Designing a minibinder for a bacterial aspartyl protease

An aspartyl protease sets a binder a mixed chemical problem. The site considered here places an acidic side chain among nonpolar ones and exposed stretches of backbone, and covering any polar group costs it its contact with water. The target is the aspartyl protease of a candidate division KSB1 bacterium, possibly a single domain of it, and the binder has 65 residues.

Target sequence: MQKSDRIDGRFAYGGVLLVPVELNGFGLRFMVDTGAAVCAISRKALDQVVAEPTVQKVTIAPIGTELVTASTLRIDDFVVGGKMQKNMLVTIVDLPPGFQLDGLLGMNFLGKYRFTIEPDTATLILRNIPLKKTK

Starting binder: SIKAFVLADVSGLSEKQKKKLEKQIKETKKELKKEMKKSGSSERIFSVRLTVDGIPFSVSFFLYR

This is the structural model for those sequences.
Amino acid sequence: MQKSDRIDGRFAYGGVLLVPVELNGFGLRFMVDTGAAVCAISRKALDQVVAEPTVQKVTIAPIGTELVTASTLRIDDFVVGGKMQKNMLVTIVDLPPGFQLDGLLGMNFLGKYRFTIEPDTATLILRNIPLKKTK
Amino acid sequence: SIKAFVLADVSGLSEKQKKKLEKQIKETKKELKKEMKKSGSSERIFSVRLTVDGIPFSVSFFLYR
């Protein structure tokens, strides 16, 4: 296992793992969320990241649930530890005040790797998935 | 009082399916608010798996005072 495979994080907010992420060279703090299909970034953090809008999608807030309608964009360089994904789709959200996090690290990034969470060290490990042979 | 911000990806759901998910979110939110009131925490994030027509969805509940 290479050192670049390990990402040191911390647990907060009742058991979520926060890890450093770099979007277009800007350092941010993301919650690891295997239940999110698409990564999300707070609108506040997005002001630090100069990203070109390419796609607009909406996460609909159902009436009476306080869900938030959201747009999407593409991030040119999405880096976690030593792993990079280009042109990554990210949803824009307005996170409530008091949460010191900039976004959610979802499966469109995590699912590119064989990932492991070590709870005793608060570490995210990302290993490359071996290439499949096509017959 | 405890406030809630809820995130869910509902793309690809029919309007009927969205209403079903909405109902489960509403019920789950009430349950999580009760749990947070007992804990005394100021801010909690709950990731909950909900199911609509056999399809699982992960929904994030950001609860705060």

Nothing here has been tested at the bench: the structures and all changes in binding are computed predictions.

The starting binder meets the target through its three strands. Strand 1 lies by target Asp94 and Pro96, strand 2 pairs with the backbone of target Tyr13, and strand 3 runs past target Asp33 toward Phe99. Each mutant is made from, and compared with, the best design so far, called the reference. Its replacements carry forward only if it becomes the new reference.

V10L+S58L changes binder Val10, a loop residue with no lasting partner, and Ser58, which rests against target Gly35 from strand 3. Predicted affinity is about the same. Leu10 reaches target Pro62, Leu58 stays by Gly35, and some contacts near the binder's N-terminus rearrange. Extra contacts evidently need not add up to a gain.

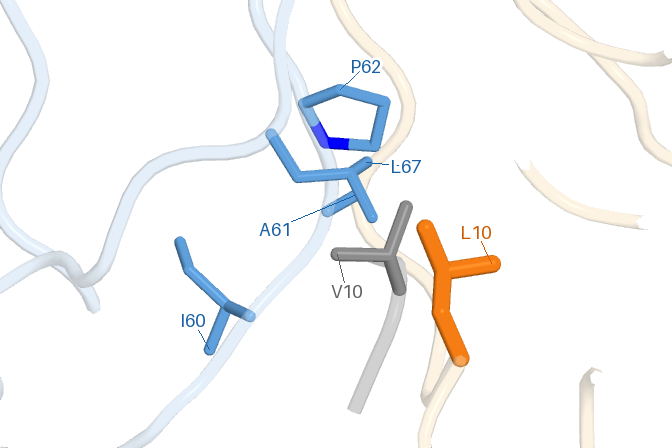
V10L near target Ile60, Ala61, Pro62 and Leu67, with the old side chain gray, the new one orange and target residues blue. In every panel, a dashed line is a polar contact in that particular model; some don't hold up in repeat predictions, and the text doesn't count them.

K29H+F62Q replaces Lys29, on the binder's helix and clear of the target, and Phe62, which lies against target Leu95, Pro96 and Phe99. This mutant comes out far behind in the prediction, and its position on the target is uncertain. The likelier cause is F62Q, which offers a polar amide to a nonpolar patch.

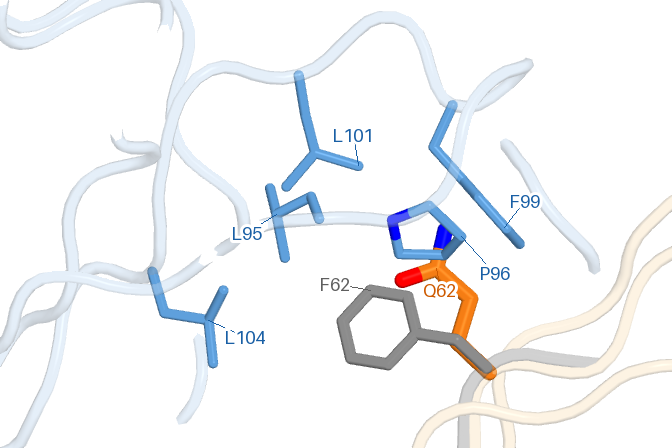
F62Q laid onto the reference pose, with target Leu95, Pro96, Phe99 and Leu101.

E43Q+I45L alters strand 2. Binder Glu43 touches target Tyr13, Gly98 and Phe99, while Ile45 makes the backbone hydrogen bond to Tyr13 and nestles among target Tyr13, Val16, Met31 and Phe99. Computed binding goes down. No reliable complex emerges, but leucine branches farther from the backbone than isoleucine and may suit both strand and pocket less well.

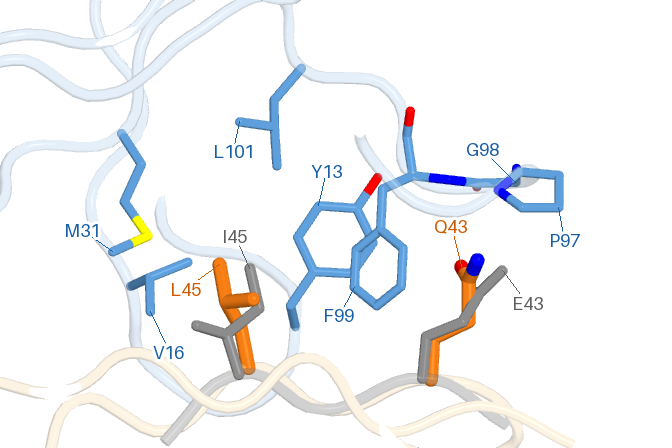
E43Q+I45L among target Tyr13, Val16, Met31, Gly98 and Phe99.

E43Q+S58H+S60I repeats the Glu43 replacement and changes two binder serines, Ser58 beside target Gly35 and Ser60, which hydrogen-bonds to target Asp33. Predicted affinity is higher, and this becomes the reference. His58 takes over the bond to Asp33 while touching target Gly35 and Ala36, Ile60 meets target Met31 and Leu104, and Gln43 bonds to the backbone of target Gly98. Binder Val10 and Phe62 also pick up target Leu67 and Leu101, respectively. Plausibly the set works by burying more nonpolar surface while still giving the acid a partner. Since Gln43 is acceptable here, suspicion for the previous loss falls on I45L.

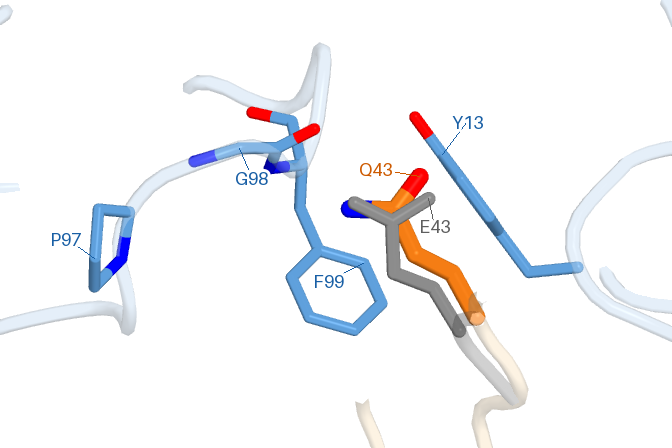
E43Q beside target Tyr13, Pro97, Gly98 and Phe99.

A8G+L63M changes binder Ala8, whose backbone bonds to that of target Ala61, and Leu63, which grazes target Phe99. The mutant is expected to be a weaker binder. Met63 grazes the same ring, but Gly8 loses the hydrogen bond. Glycine has the atoms to make that bond, so its flexibility may be loosening the strand.

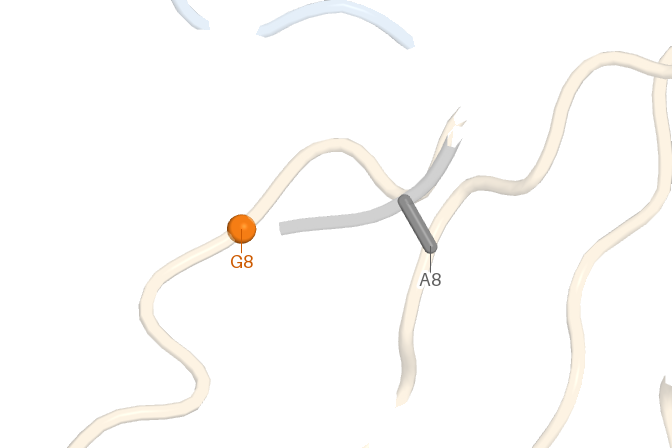
A8G, with the old binder laid onto the new pose and no target residue near enough to draw.

A4L+K18M replaces binder Ala4, at the fringe of target Ile63, and the helix residue Lys18, which leans on target Leu67. Computed binding is essentially unchanged. Leu4 finds no partner, Met18 only brushes Leu67, and binder Val10 lets go of it, suggesting that these peripheral contacts contribute little here.

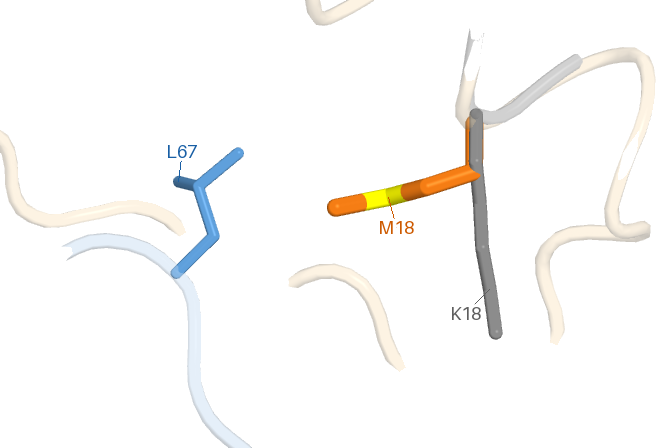
K18M next to target Leu67.

A8L+V10L+I45H involves binder Ala8, paired with target Ala61, Val10, against target Leu67, and Ile45 in its nonpolar pocket. Predicted affinity is much lower, and the binder cannot be placed reliably. A polar imidazole is probably a poor match for the pocket, although either leucine could add to the harm.

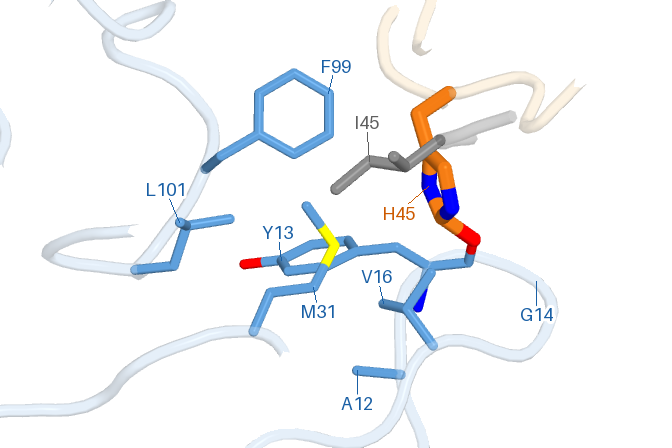
I45H among target Tyr13, Val16, Met31 and Phe99.

F5N+L7S+Q43L+S47R spans two binder strands. Phe5 touches target Asp94 and Pro96, Leu7 touches target Val93, Gln43 bonds to target Gly98, and Ser47 skims target Met31 and Asp33. Computed binding drops steeply, leaving no trustworthy complex to inspect. Lost nonpolar surface, a lost hydrogen bond and a bulky arginine are all possible causes.

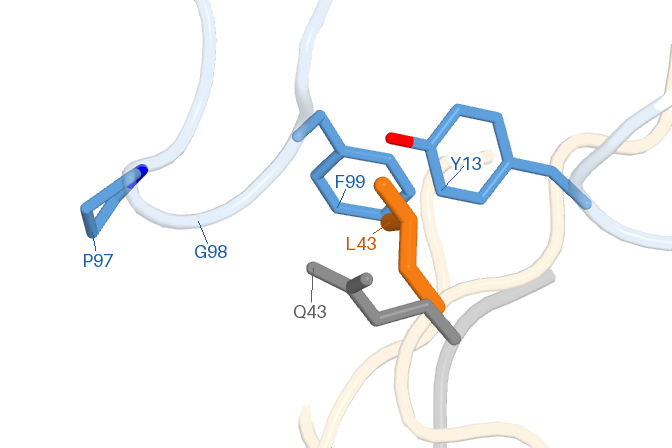
Q43L laid onto the reference pose, with target Tyr13, Gly98 and Phe99.

L7I+A8G+V10A+K18Y changes the binder residues that meet target Val93 (Leu7), Ala61 (Ala8) and Leu67 (Val10 and Lys18). It falls far behind in the prediction. The binder shifts: Gly8 and Ala10 are out of contact, Ile7 just reaches target Leu104, and Tyr18 settles on target Ile63. Both mutants with Gly8 lose the Ala61 pairing, which hints that it helps to position the binder.

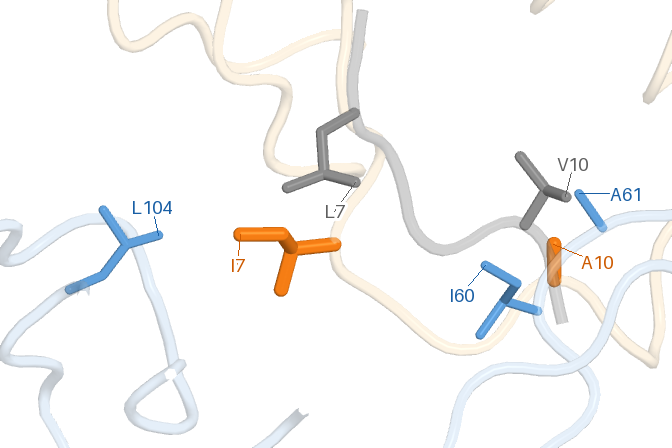
L7I+V10A, with the old binder laid onto the new pose, near target Ile60, Ala61 and Leu104.

D9A+F62V shortens binder Asp9, in marginal contact with target Thr59, and Phe62, which covers target Leu95, Pro96, Phe99 and Leu101. A much weaker binder is expected. Val62 keeps Pro96 and Phe99 but reaches neither leucine. Although D9A may contribute, position 62 seems to need size as well as nonpolar character.

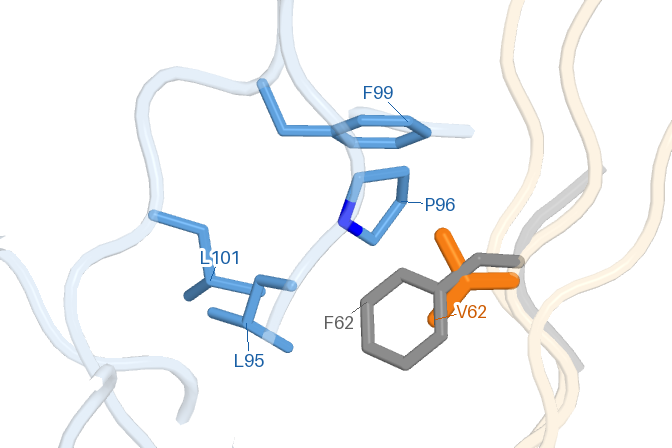
F62V against target Leu95, Pro96, Phe99 and Leu101.

F5H+F57V replaces two binder phenylalanines, Phe5 against target Asp94 and Pro96, and Phe57, which has no consistent target contact. The mutant comes out ahead in the prediction and becomes the reference. His5 stays on Pro96 and adds a hydrogen bond to the Asp94 backbone, while Val57 remains uninvolved. A ring that can both pack and bond is an appealing explanation, though Val57 could act through the binder's own fold.

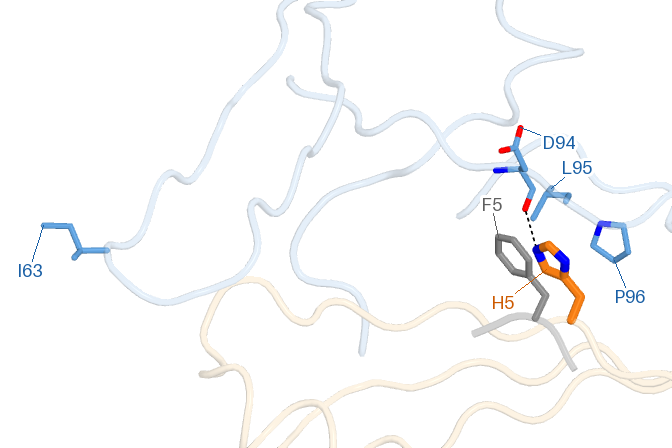
F5H beside target Ile63, Asp94, Leu95 and Pro96.

R44E+I45F+H58S changes binder Arg44, against target Gly14, the pocket residue Ile45, and His58, the partner of target Asp33. Predicted affinity is far lower, with no dependable placement. Phenylalanine may be too large for the pocket, but the charge reversal and the loss of histidine prevent a firm assignment.

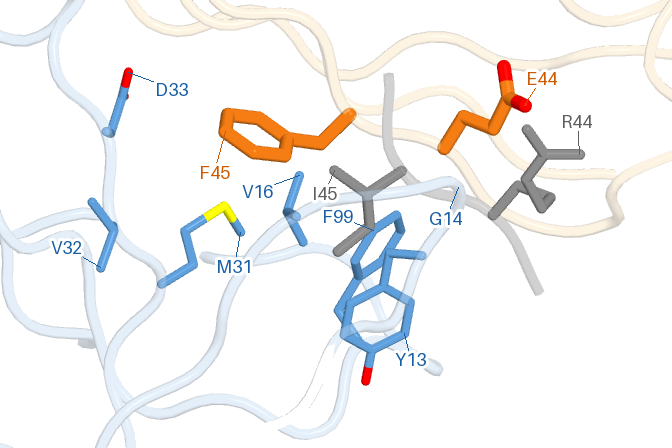
R44E+I45F near target Tyr13, Gly14, Val16, Met31 and Phe99.

Q43L+H58S exchanges the binder side chains that hydrogen-bond to target Gly98 and Asp33. Computed binding goes down. Leu43 still fits against target Tyr13, Gly98 and Phe99, but its side chain cannot donate a bond. Ser58 bonds to the backbone of target Gly35 and leaves Asp33. One or both of the original hydrogen bonds probably matter.

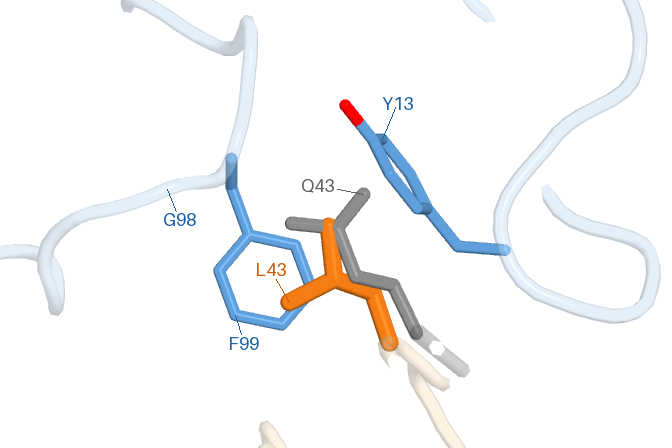
Q43L with target Tyr13, Gly98 and Phe99.

H5L+I60T replaces binder His5, bonded to target Asp94, and Ile60, in contact with target Met31 and Leu104. The result is expected to be a far weaker binder. Leu5 retains only target Pro96, and Thr60 trades its nonpolar contacts for a hydrogen bond to target Asp33. That new bond apparently cannot repay what the two positions give up.

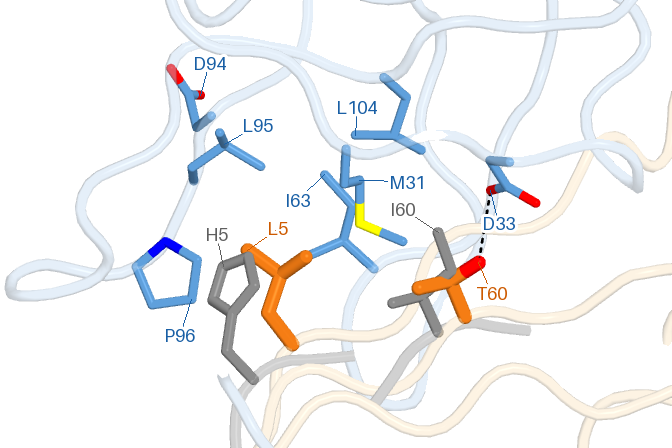
H5L+I60T with target Met31, Asp33, Asp94, Pro96 and Leu104.

K18I+E22K+E27K+S47P changes Lys18, Glu22 and Glu27 on the binder's helix, none of which holds a target contact in the current reference, and Ser47, at the edge of target Met31 and Asp33. Computed binding goes up, making this the reference. Ile18 rests on target Leu67, Pro47 meets target Val16, and binder His5 sits more closely against target Asp94. Lys22 only brushes target Thr65 and Leu67, and Lys27 stays clear. The added nonpolar contacts may explain the gain, as may the change in overall charge.

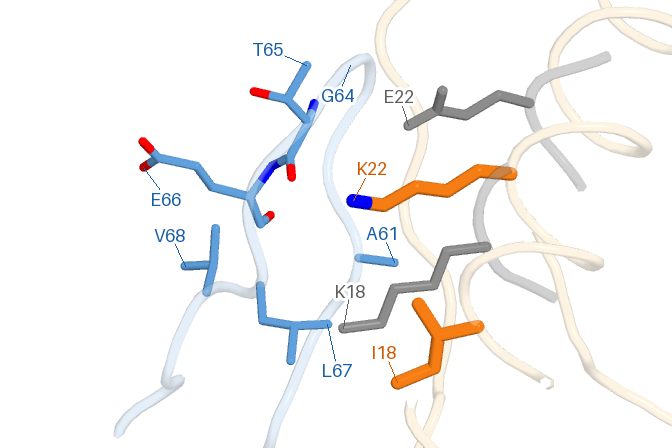
K18I+E22K near target Thr65, Glu66 and Leu67.

V10I+I45N+F62S alters binder Val10, now against target Thr59, along with Ile45 and Phe62, whose nonpolar patches share target Phe99. Predicted affinity falls sharply, and no convincing complex forms. Small polar side chains presumably cover these patches poorly, in keeping with the earlier losses involving both positions.

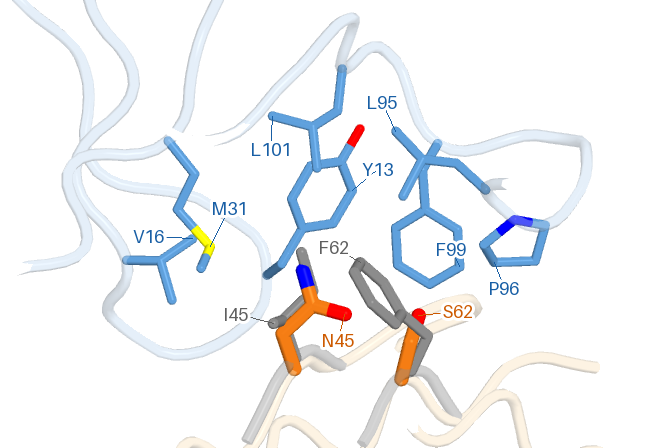
I45N+F62S laid onto the reference pose, with target Tyr13, Val16, Met31, Leu95, Pro96 and Phe99.

R44V+F62L+Y64W changes binder Arg44, on target Gly14, and Phe62 and Tyr64, which both touch target Pro96 and Phe99. The mutant comes out about level in the prediction. Val44 makes only glancing contacts, while Leu62 and Trp64 both keep Pro96 and Phe99. Leu62 misses target Leu95 and Leu101 just as Val62 did, so contacts alone do not explain the difference. Leucine's extra bulk, or compensation by tryptophan, might.

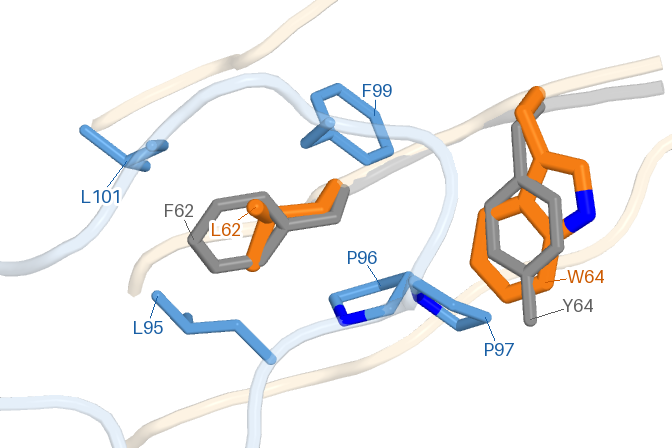
F62L+Y64W against target Leu95, Pro96, Phe99 and Leu101.

L7K+I18V+K22R replaces binder Leu7, on target Val93, Ile18, on target Leu67, and Lys22, near target Thr65 and Leu67. Computed binding goes down by a wide margin. Lys7 remains against Val93, Val18 moves to target Pro62, and Arg22 meets target Gly64 and Thr65, bonding to the Gly64 backbone. The cost of holding a charge against nonpolar surface at position 7 may outweigh these new contacts.

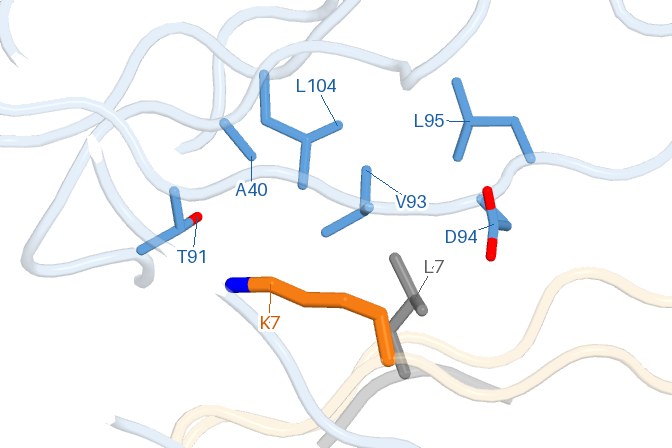
L7K near target Val93, Leu95 and Leu104.

A4L+V6A+R44W+Y64M changes binder Ala4, currently without a partner, Val6, on target Ile63, Arg44, on target Gly14, and Tyr64, on target Pro96 and Phe99. Predicted affinity is much lower. The binder moves, and its His5 loses target Asp94. Leu4 stays free and Trp44 keeps Gly14, but Ala6 leaves Ile63 and Met64 retains only Phe99. The residues at 6 and 64 may therefore help to hold the whole interface in register.

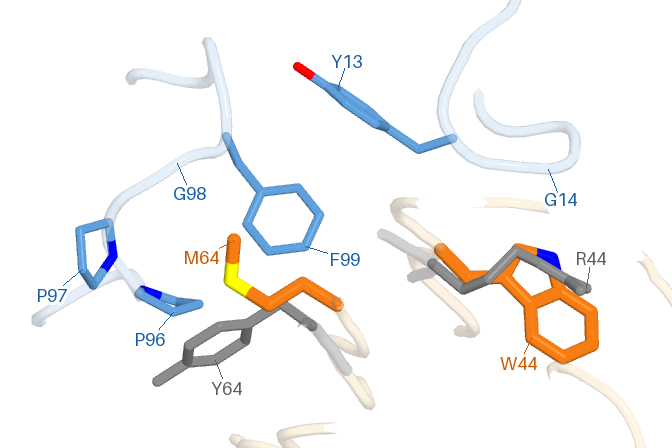
R44W+Y64M with target Tyr13, Gly14, Pro96 and Phe99.

The best design overall carries F5H+K18I+E22K+E27K+E43Q+S47P+F57V+S58H+S60I. It is expected to be a far stronger binder than the starting design, and its interface is modelled with confidence.

Final binder: SIKAHVLADVSGLSEKQIKKLKKQIKKTKKELKKEMKKSGSSQRIFPVRLTVDGIPVHVIFFLYR

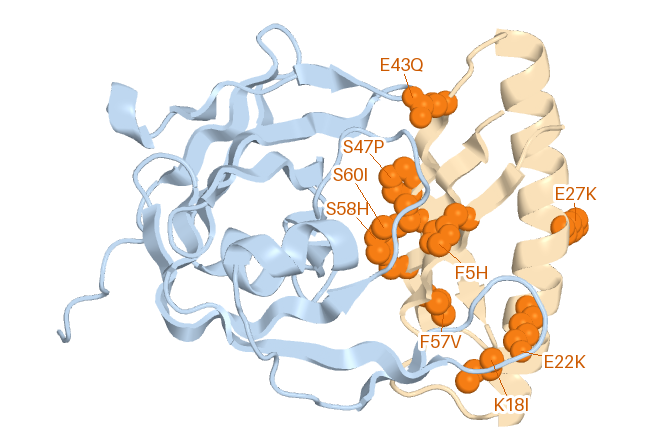
The final complex, with the target pale blue, the binder pale orange and side chains that differ from the start as orange spheres.

For this target, the predictions favor a nonpolar core presented on well-ordered strands. Binder Ile45 pairs with the backbone of target Tyr13 and fills the pocket beside it, and every mutant that replaces it falls behind, though none changes it alone. Positions 62 and 64 do best with large hydrophobic or aromatic side chains over target Pro96 and Phe99. Aliphatic residues suit position 7, against target Val93, and position 60, against target Leu104, with Val6, Ile18 and Pro47 extending the binder's nonpolar coverage.

Around that core, the predictions favor side chains that pack and hydrogen-bond at once: binder His58 with target Asp33, His5 with the backbone of target Asp94, and Gln43 with the backbone of target Gly98. They disfavor polar or charged replacements at binder positions 7, 45, 60 and 62, a small side chain at 62, and glycine at 8. Because every mutant combines replacements, each of these preferences is an inference, firmest where several mutants point the same way.